# Mutating a nanobody against an HPt domain-containing protein

The target is an HPt domain-containing protein from Planctomycetaceae.

Target sequence: MLNALENTPVRSAYCDDEDFQELIEMFVDGIEEKKQILSQTVCSEQIDQLQTLAHQLKGAGAGYGFHELSQLSAQLEEACKSEDRIEIAQQKELLLHHLSRVVV

Starting nanobody, numbered sequentially rather than by an antibody scheme: EVQLVESGGGLVQPGGSLRLSCAASGFTSSIYLLGWFRQAPGQEREFVALIRAKNGKADYEDSAKGRFTISRDNAKNTVYLQMNSLKPEDTGVYFCAALARSPTTGKRGIYWGQGTQVTVSS

The predicted pose of the binder on its target:
Amino acid sequence: MLNALENTPVRSAYCDDEDFQELIEMFVDGIEEKKQILSQTVCSEQIDQLQTLAHQLKGAGAGYGFHELSQLSAQLEEACKSEDRIEIAQQKELLLHHLSRVVV
Amino acid sequence: EVQLVESGGGLVQPGGSLRLSCAASGFTSSIYLLGWFRQAPGQEREFVALIRAKNGKADYEDSAKGRFTISRDNAKNTVYLQMNSLKPEDTGVYFCAALARSPTTGKRGIYWGQGTQVTVSS
């Protein structure tokens, strides 16, 4: 079951910091590719690939000021480490929804 | 016109340390952020650490916290990454990045070095 209650755009904590604008743009420009990879990854067969992507998004999210993205990515990474397939599917959908809300 | 030259990479055992250096050349007043990204084969560049030119405030990706320290020479456009407690997952090419304004156009951009290889393996 997807939680569709939140639809507000997600902005970086650094969105008002001119020094970070190019980095924010670089990260956001790559979001669509990340969404495609994540949506195409079959959680029952590709747990290692999901774990790697979640790990990357966790680190990148924090650095670019997308802290909730980092938290959701950490939750998917932990579900992958535990090989909890039900939790993986749930966390993947939450992360995909969050990524669809990310803006510059 | 900004050039970034990385050095200090190498082969090291797990638990070891390396210190990376990045020498930036060009107009020093045009750089406002300096930092490090790493790229493992077949993957995109991953954020590691950034430092602000104005006040030296640093930001780190989660796995680097407590192990890596970014620092900058106040008199020079040189940034360092001290990497301790290295793990095999730290293996990759480390790129220096500078966010700077062109002195002629004023346009903001991201400038990349050529990279230095870090390999953590027993």

All structures and binding effects described here are computed predictions, and none has been measured.

## Step 1: L50Y/L99Y

The binder's Leu50, in CDR2, and Leu99, in CDR3, both rest against target Leu23. Should both become tyrosine, recognition of the target is predicted to deteriorate, so the starting design remains the incumbent, the best so far.

The variant cannot be placed reliably on the target. Two large rings may crowd the space around target Leu23, but neither mutation can be blamed individually.

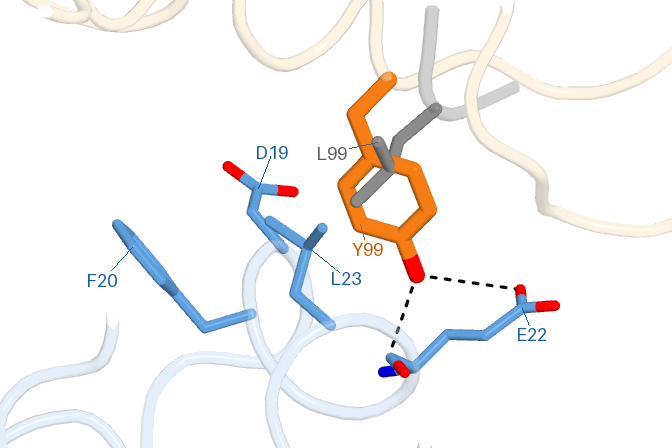
L99Y near target Asp19, Phe20, Glu22 and Leu23, with the old side chain in gray, the new one in orange and target residues in blue. Here and below, any dashes link polar atoms that lie close in one sampled model; a bond that most other predictions lack is treated as absent in the text.

## Step 2: R52M

Arg52 in the binder's CDR2 forms a salt bridge with target Asp17 and lies against target Phe20. The binder with R52M is predicted to be a weaker hit than the incumbent and is set aside.

No dependable bound arrangement emerges. Methionine offers a long, greasy chain but no charge, so it plausibly suits the aromatic ring better than the acidic surroundings.

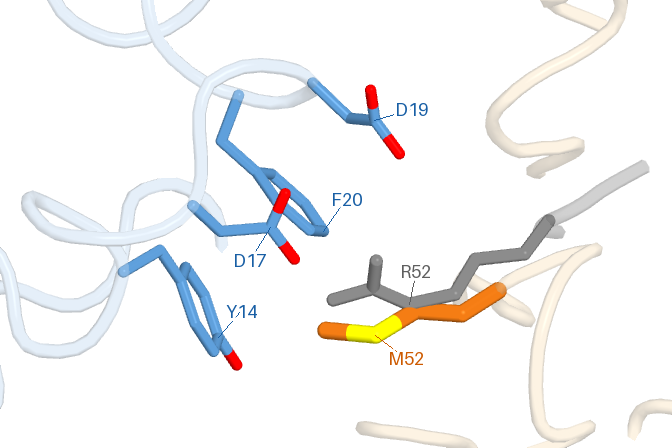
R52M beside target Tyr14, Asp17, Asp19 and Phe20.

## Step 3: Y32N

Next comes Y32N in CDR1, where the binder's tyrosine leans on target Asp19 and hydrogen-bonds to target Glu22. The predicted call is reduced binding, and the tyrosine stays.

The variant's position on the target is uncertain. Asparagine can form hydrogen bonds too, but it probably lacks the reach and broad packing surface of the ring.

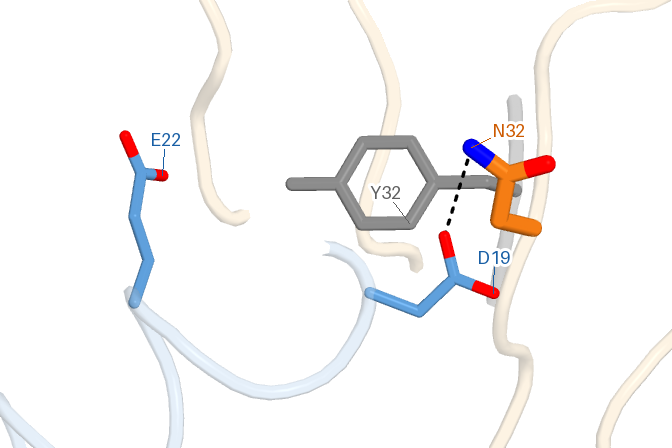
Y32N with target Asp19 and Glu22.

## Step 4: L99V/P103S

Both mutations fall in the binder's CDR3, where Leu99 touches target Leu23 and Pro103 has no lasting contact with the target. In predicted binding, the L99V/P103S variant is improved, and it becomes the incumbent.

Val99 still meets target Leu23, while Ser103 finds no stable partner. Elsewhere, binder Arg52 loses its salt bridge to target Asp17, and binder Arg108 stops packing against target Glu18. The smaller valine may fit more comfortably, or serine may relax the loop; the two effects cannot be separated.

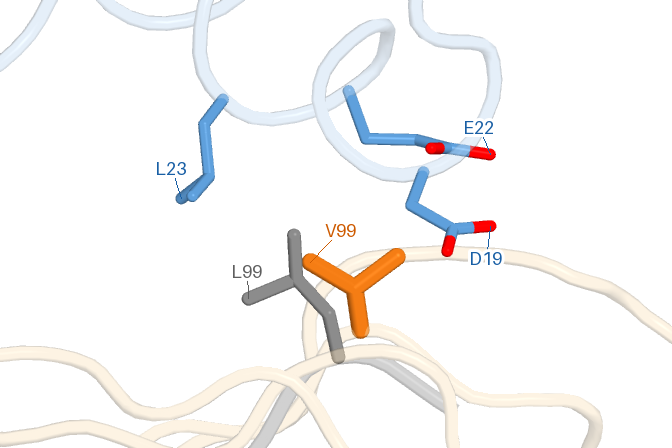
L99V among target Asp19, Glu22 and Leu23.

## Step 5: N55D

Asn55 sits in the binder's CDR2 and makes no persistent contact with the target. For the N55D variant, predicted affinity rises sharply relative to the incumbent. The mutation is carried forward with L99V/P103S.

Asp55 does not engage the target either, although binder Asp59 now packs against target Ala62. The contacts hardly explain so large a gain. An indirect effect on the shape of CDR2 is one possibility.

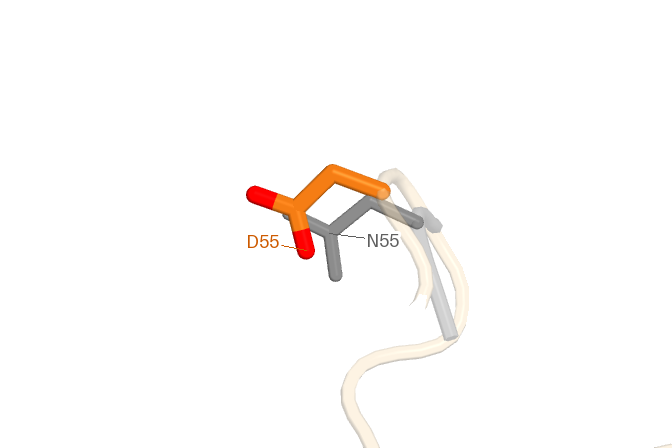
N55D, with no target residue near enough to be drawn.

## Step 6: R52K/K54R

In the incumbent's CDR2, Arg52 lies against target Phe20, and Lys54 only grazes target Asp17 and Asp19. The R52K/K54R substitution is predicted to reduce affinity greatly and is not kept.

Lys52 forms salt bridges with target Asp17 and Asp19 and packs against target Asp19 and Phe20. Arg54 has no regular partner, and binder Asp59 loses its contact with target Ala62. These changes do not readily account for the drop, but they show that added salt bridges need not mean a better design.

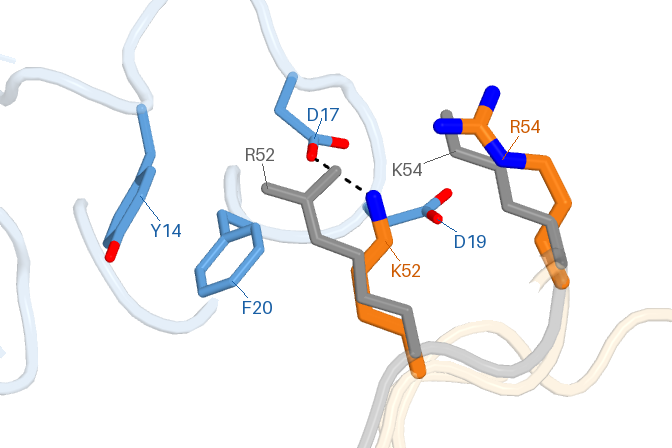
R52K/K54R near target Tyr14, Asp17, Asp19 and Phe20.

## Step 7: Y32K

The incumbent's Tyr32 rests on target Asp19. Should Y32K be made, recognition of the target is expected to deteriorate, so the incumbent stands.

Lys32 still touches target Asp19 but forms no salt bridge with it. Binder Leu33 loses contact with target Leu23, as does binder Asp59 with target Ala62. Taken with Y32N, this suggests that the ring helps seat the binder in a way these polar replacements cannot.

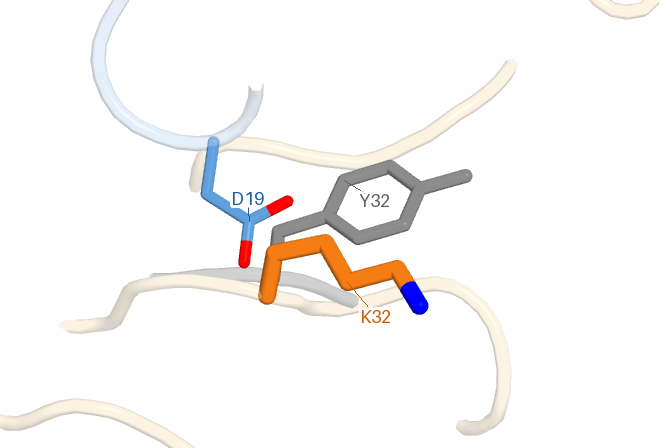
Y32K next to target Asp19.

## Step 8: V99S

Val99 in the binder's CDR3 nestles against target Glu22 and Leu23. With V99S, the binder is modelled as a far weaker hit than the incumbent, and valine is retained.

There is no trustworthy complex to inspect. Serine is smaller and polar, so it probably gives up the nonpolar cover that valine provides for target Leu23.

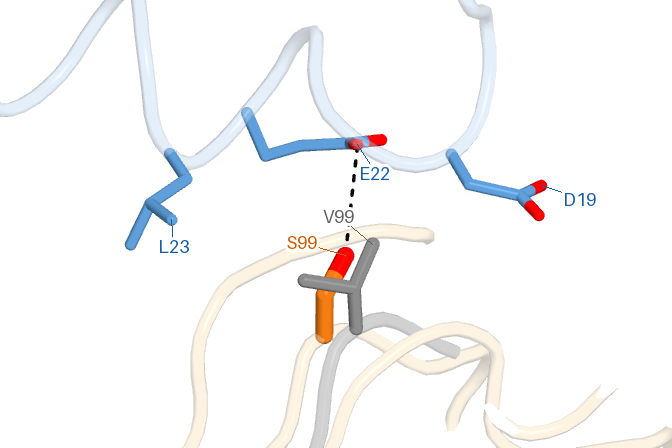
V99S with target Asp19, Glu22 and Leu23.

## Step 9: I110K

This step looks at I110K in CDR3, where the binder's isoleucine spans Glu22, Leu23 and Met26 on a target helix. The prediction is that it greatly reduces binding, and it is dropped.

The variant finds no convincing placement. Lysine might in principle pair with target Glu22, but burying its charge beside target Leu23 and Met26 is likely to cost more than that pairing returns.

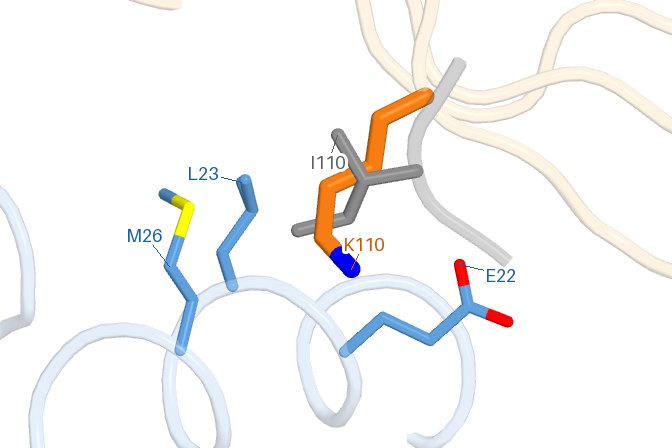
I110K beside target Glu22, Leu23 and Met26.

## Step 10: R108N

Binder Arg108, in CDR3, hydrogen-bonds to the backbone of target Glu18 and lies along target Glu22, with which it forms a salt bridge. Binding-wise, the R108N variant is predicted to be severely impaired, so arginine stays.

Its bound geometry is unresolved. Asparagine is short and neutral, so it cannot supply the salt bridge and probably cannot reach the target backbone.

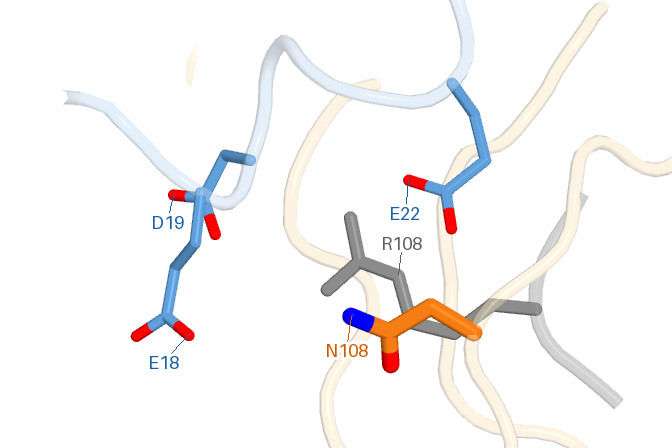
R108N near target Glu18, Asp19 and Glu22.

## Step 11: G109H

Gly109 in the binder's CDR3 just brushes target Glu22. For the G109H variant, computed affinity falls steeply relative to the incumbent, which is retained.

No reliable binding position is found. An imidazole ring may not fit so close to the target helix, or the loop may need a backbone shape that glycine adopts most easily. Even a residue with little contact can be hard to replace.

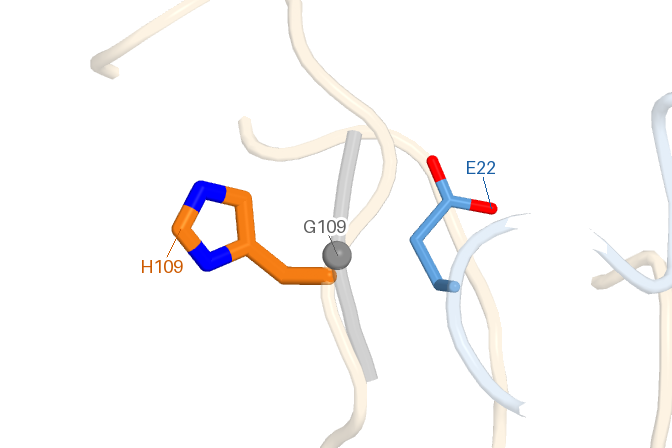
G109H next to target Glu22.

## Step 12: R52K/D59N

In the binder's CDR2, Arg52 touches target Phe20. Binder Asp59 packs against target Ala62 and hydrogen-bonds to target Tyr14 and the backbone of target Gly63. The R52K/D59N substitution reduces predicted affinity and is not carried forward.

Lys52 again forms salt bridges with target Asp17 and Asp19 and packs against target Asp19 and Phe20. Asn59 keeps only the bond to target Tyr14. Binder Gln43 gains a hydrogen bond to target Gln56, and binder Leu50 shifts from target Phe20 to Leu23. The lost hold on the target's Ala62–Gly63 loop may matter, though R52K could also be responsible.

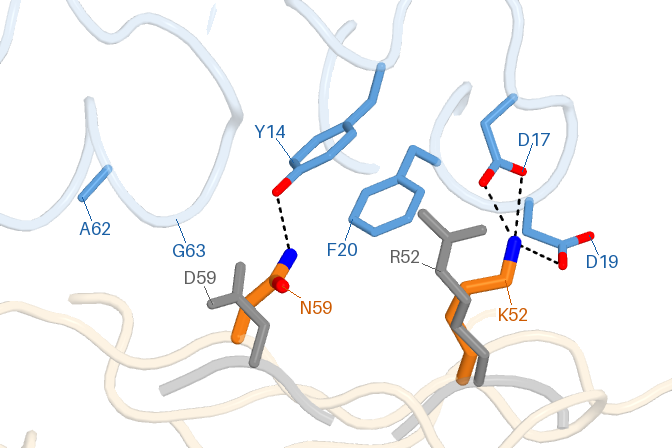
R52K/D59N with target Tyr14, Asp17, Asp19, Phe20, Ala62 and Gly63.

## Step 13: V99D

This mutation puts a carboxylate in place of binder Val99, which contacts target Glu22 and Leu23. Should V99D be made, recognition of the target is predicted to deteriorate badly, so the incumbent is unchanged.

The complex cannot be modelled with confidence. Aspartate would probably be repelled by target Glu22 and shielded from water by target Leu23. Like serine, it points to a need for a nonpolar side chain here.

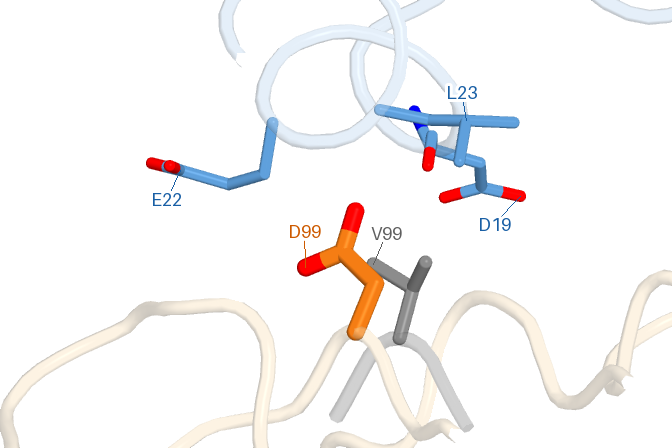
V99D among target Asp19, Glu22 and Leu23.

## Step 14: I110E

Binder Ile110, lying across target Glu22, Leu23 and Met26, now becomes glutamate. The binder with I110E is a far weaker predicted hit than the incumbent and is discarded.

Its contacts cannot be assigned reliably. Since both a positive and a negative side chain fare poorly here, lost hydrophobic packing is a likelier common cause than the sign of the charge.

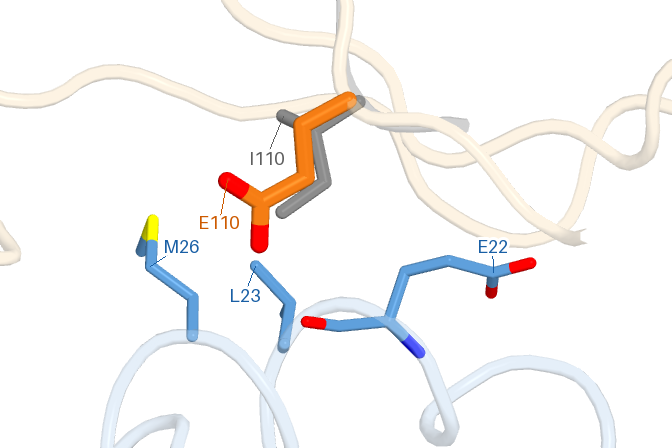
I110E, with the variant laid onto the earlier design's pose, beside target Glu22, Leu23 and Met26.

## Step 15: L33V/I110M

Here the binder changes in two loops. Leu33 in CDR1 touches target Asp19, Phe20 and Leu23, while Ile110 in CDR3 touches target Glu22, Leu23 and Met26. The predicted call for L33V/I110M is much reduced binding, and neither mutation is kept.

Val33 retains the same partners, whereas Met110 keeps target Leu23 and Met26 but loses Glu22. Binder Phe37 picks up target Tyr64, binder Gln43 hydrogen-bonds to target Gln56, and binder Asp59 leaves target Ala62. Both replacements are nonpolar, so shape probably matters at one or both positions.

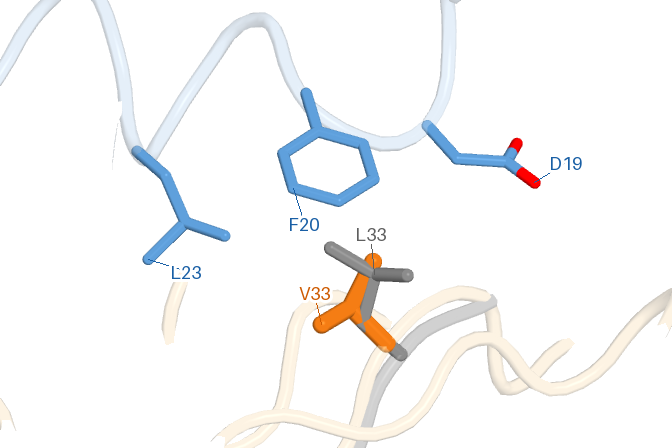
L33V near target Asp19, Phe20 and Leu23.

## Step 16: A53S/V99I

Ala53 in the binder's CDR2 has no consistent contact with the target, while binder Val99 sits against target Glu22 and Leu23. In modelled binding, the A53S/V99I variant is heavily impaired, and the incumbent holds.

Ser53 gains no partner, Ile99 keeps those of valine, and binder Asp59 again loses target Ala62. The extra carbon may overfill a tight space, which would agree with the earlier move from leucine to valine. Serine could equally disturb CDR2, however.

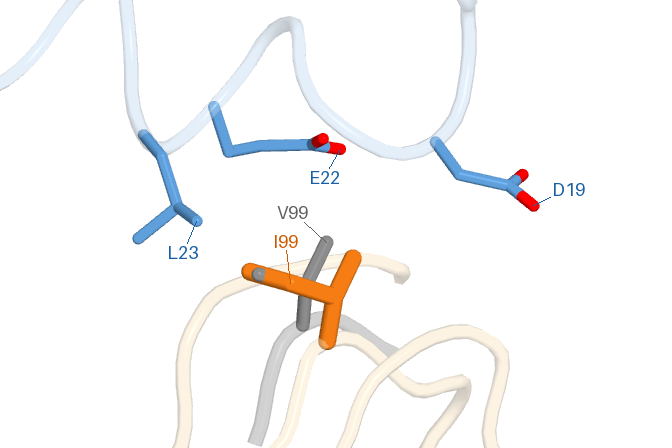
V99I beside target Asp19, Glu22 and Leu23.

## Step 17: D59K

Binder Asp59 links CDR2 to target Tyr14, Ala62 and the Gly63 backbone. For the D59K variant, predicted affinity falls far below that of the incumbent, so aspartate is kept.

Lys59 lies against target Tyr14 and Phe20 without the former hydrogen bonds. Binder Leu50 and Arg52 both leave target Phe20, the first for target Leu23 and the second for a salt bridge with target Asp19. The longer side chain seems to displace its neighbours while giving up the target loop.

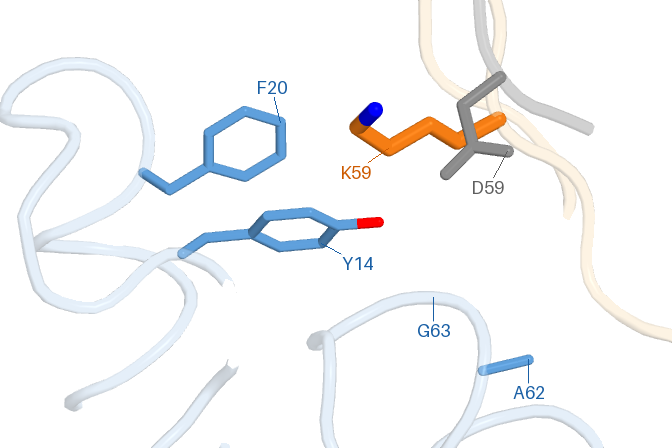
D59K with target Tyr14, Phe20, Ala62 and Gly63.

## Step 18: D59R

Arginine now replaces the same binder aspartate, the partner of target Tyr14, Ala62 and Gly63. The D59R substitution strongly reduces computed affinity and is not adopted.

Arg59 hydrogen-bonds to target Tyr14 and packs against it and target Phe20. Binder Leu50 trades target Phe20 for Leu23, binder Arg52 forms a salt bridge with target Asp19, and binder Gln43 bonds to target Gln56. Asparagine, lysine and arginine all lose target Ala62 and Gly63, which suggests that a short, acidic side chain suits that loop best.

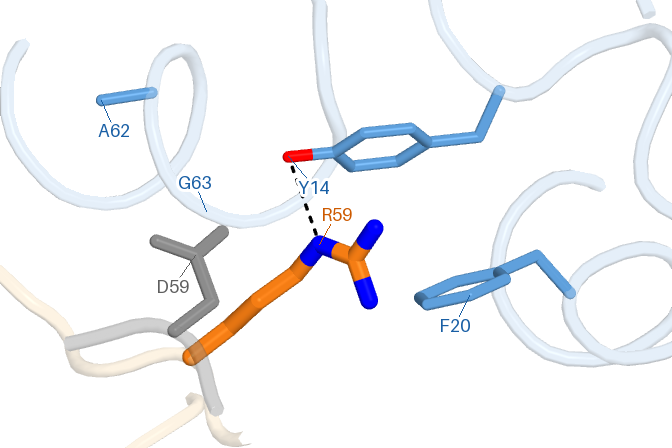
D59R near target Tyr14, Phe20, Ala62 and Gly63.

## The final design: N55D/L99V/P103S

The best design overall is the incumbent from step 5. It is predicted to bind far better than the starting nanobody, although confidence in its modelled interface is only moderate.

Final sequence: EVQLVESGGGLVQPGGSLRLSCAASGFTSSIYLLGWFRQAPGQEREFVALIRAKDGKADYEDSAKGRFTISRDNAKNTVYLQMNSLKPEDTGVYFCAAVARSSTTGKRGIYWGQGTQVTVSS

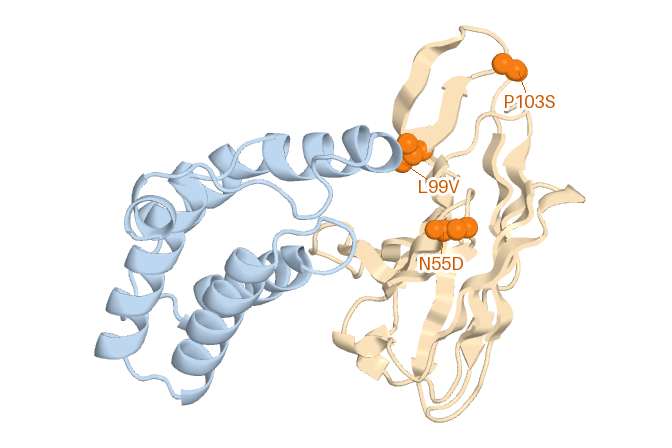
The whole final complex, with the target in pale blue, the binder in pale orange and the N55D/L99V/P103S side chains as orange spheres.

## What this target wants from a binder

The predictions favor closely fitted nonpolar side chains over target Phe20, Leu23 and Met26. Binder Leu33, Leu50, Val99 and Ile110 supply them. The binder's framework adds Phe37 and Trp112 on target Met26, Phe47 on the target's Ala62–Tyr64 loop, and a salt bridge from Glu44 to target Lys34, although none of these framework positions is varied.

Around that core, the favored binder has an aromatic Tyr32 against target Asp19, Arg52 against target Phe20, and a long, positive Arg108 reaching target Glu18 and Glu22. It keeps a glycine at 109 and a short, acidic Asp59 for target Tyr14, Ala62 and Gly63. Binder Asp55 brings a large predicted gain without steady contact, while Ser103 is supported only together with Val99.

The predictions disfavor polar side chains at binder position 99, charge at 110, bulk at 109 and long, positive side chains at 59. Even conservative pairs of mutations fare poorly, and extra salt bridges to target Asp17 or Asp19 are no assurance of better predicted binding.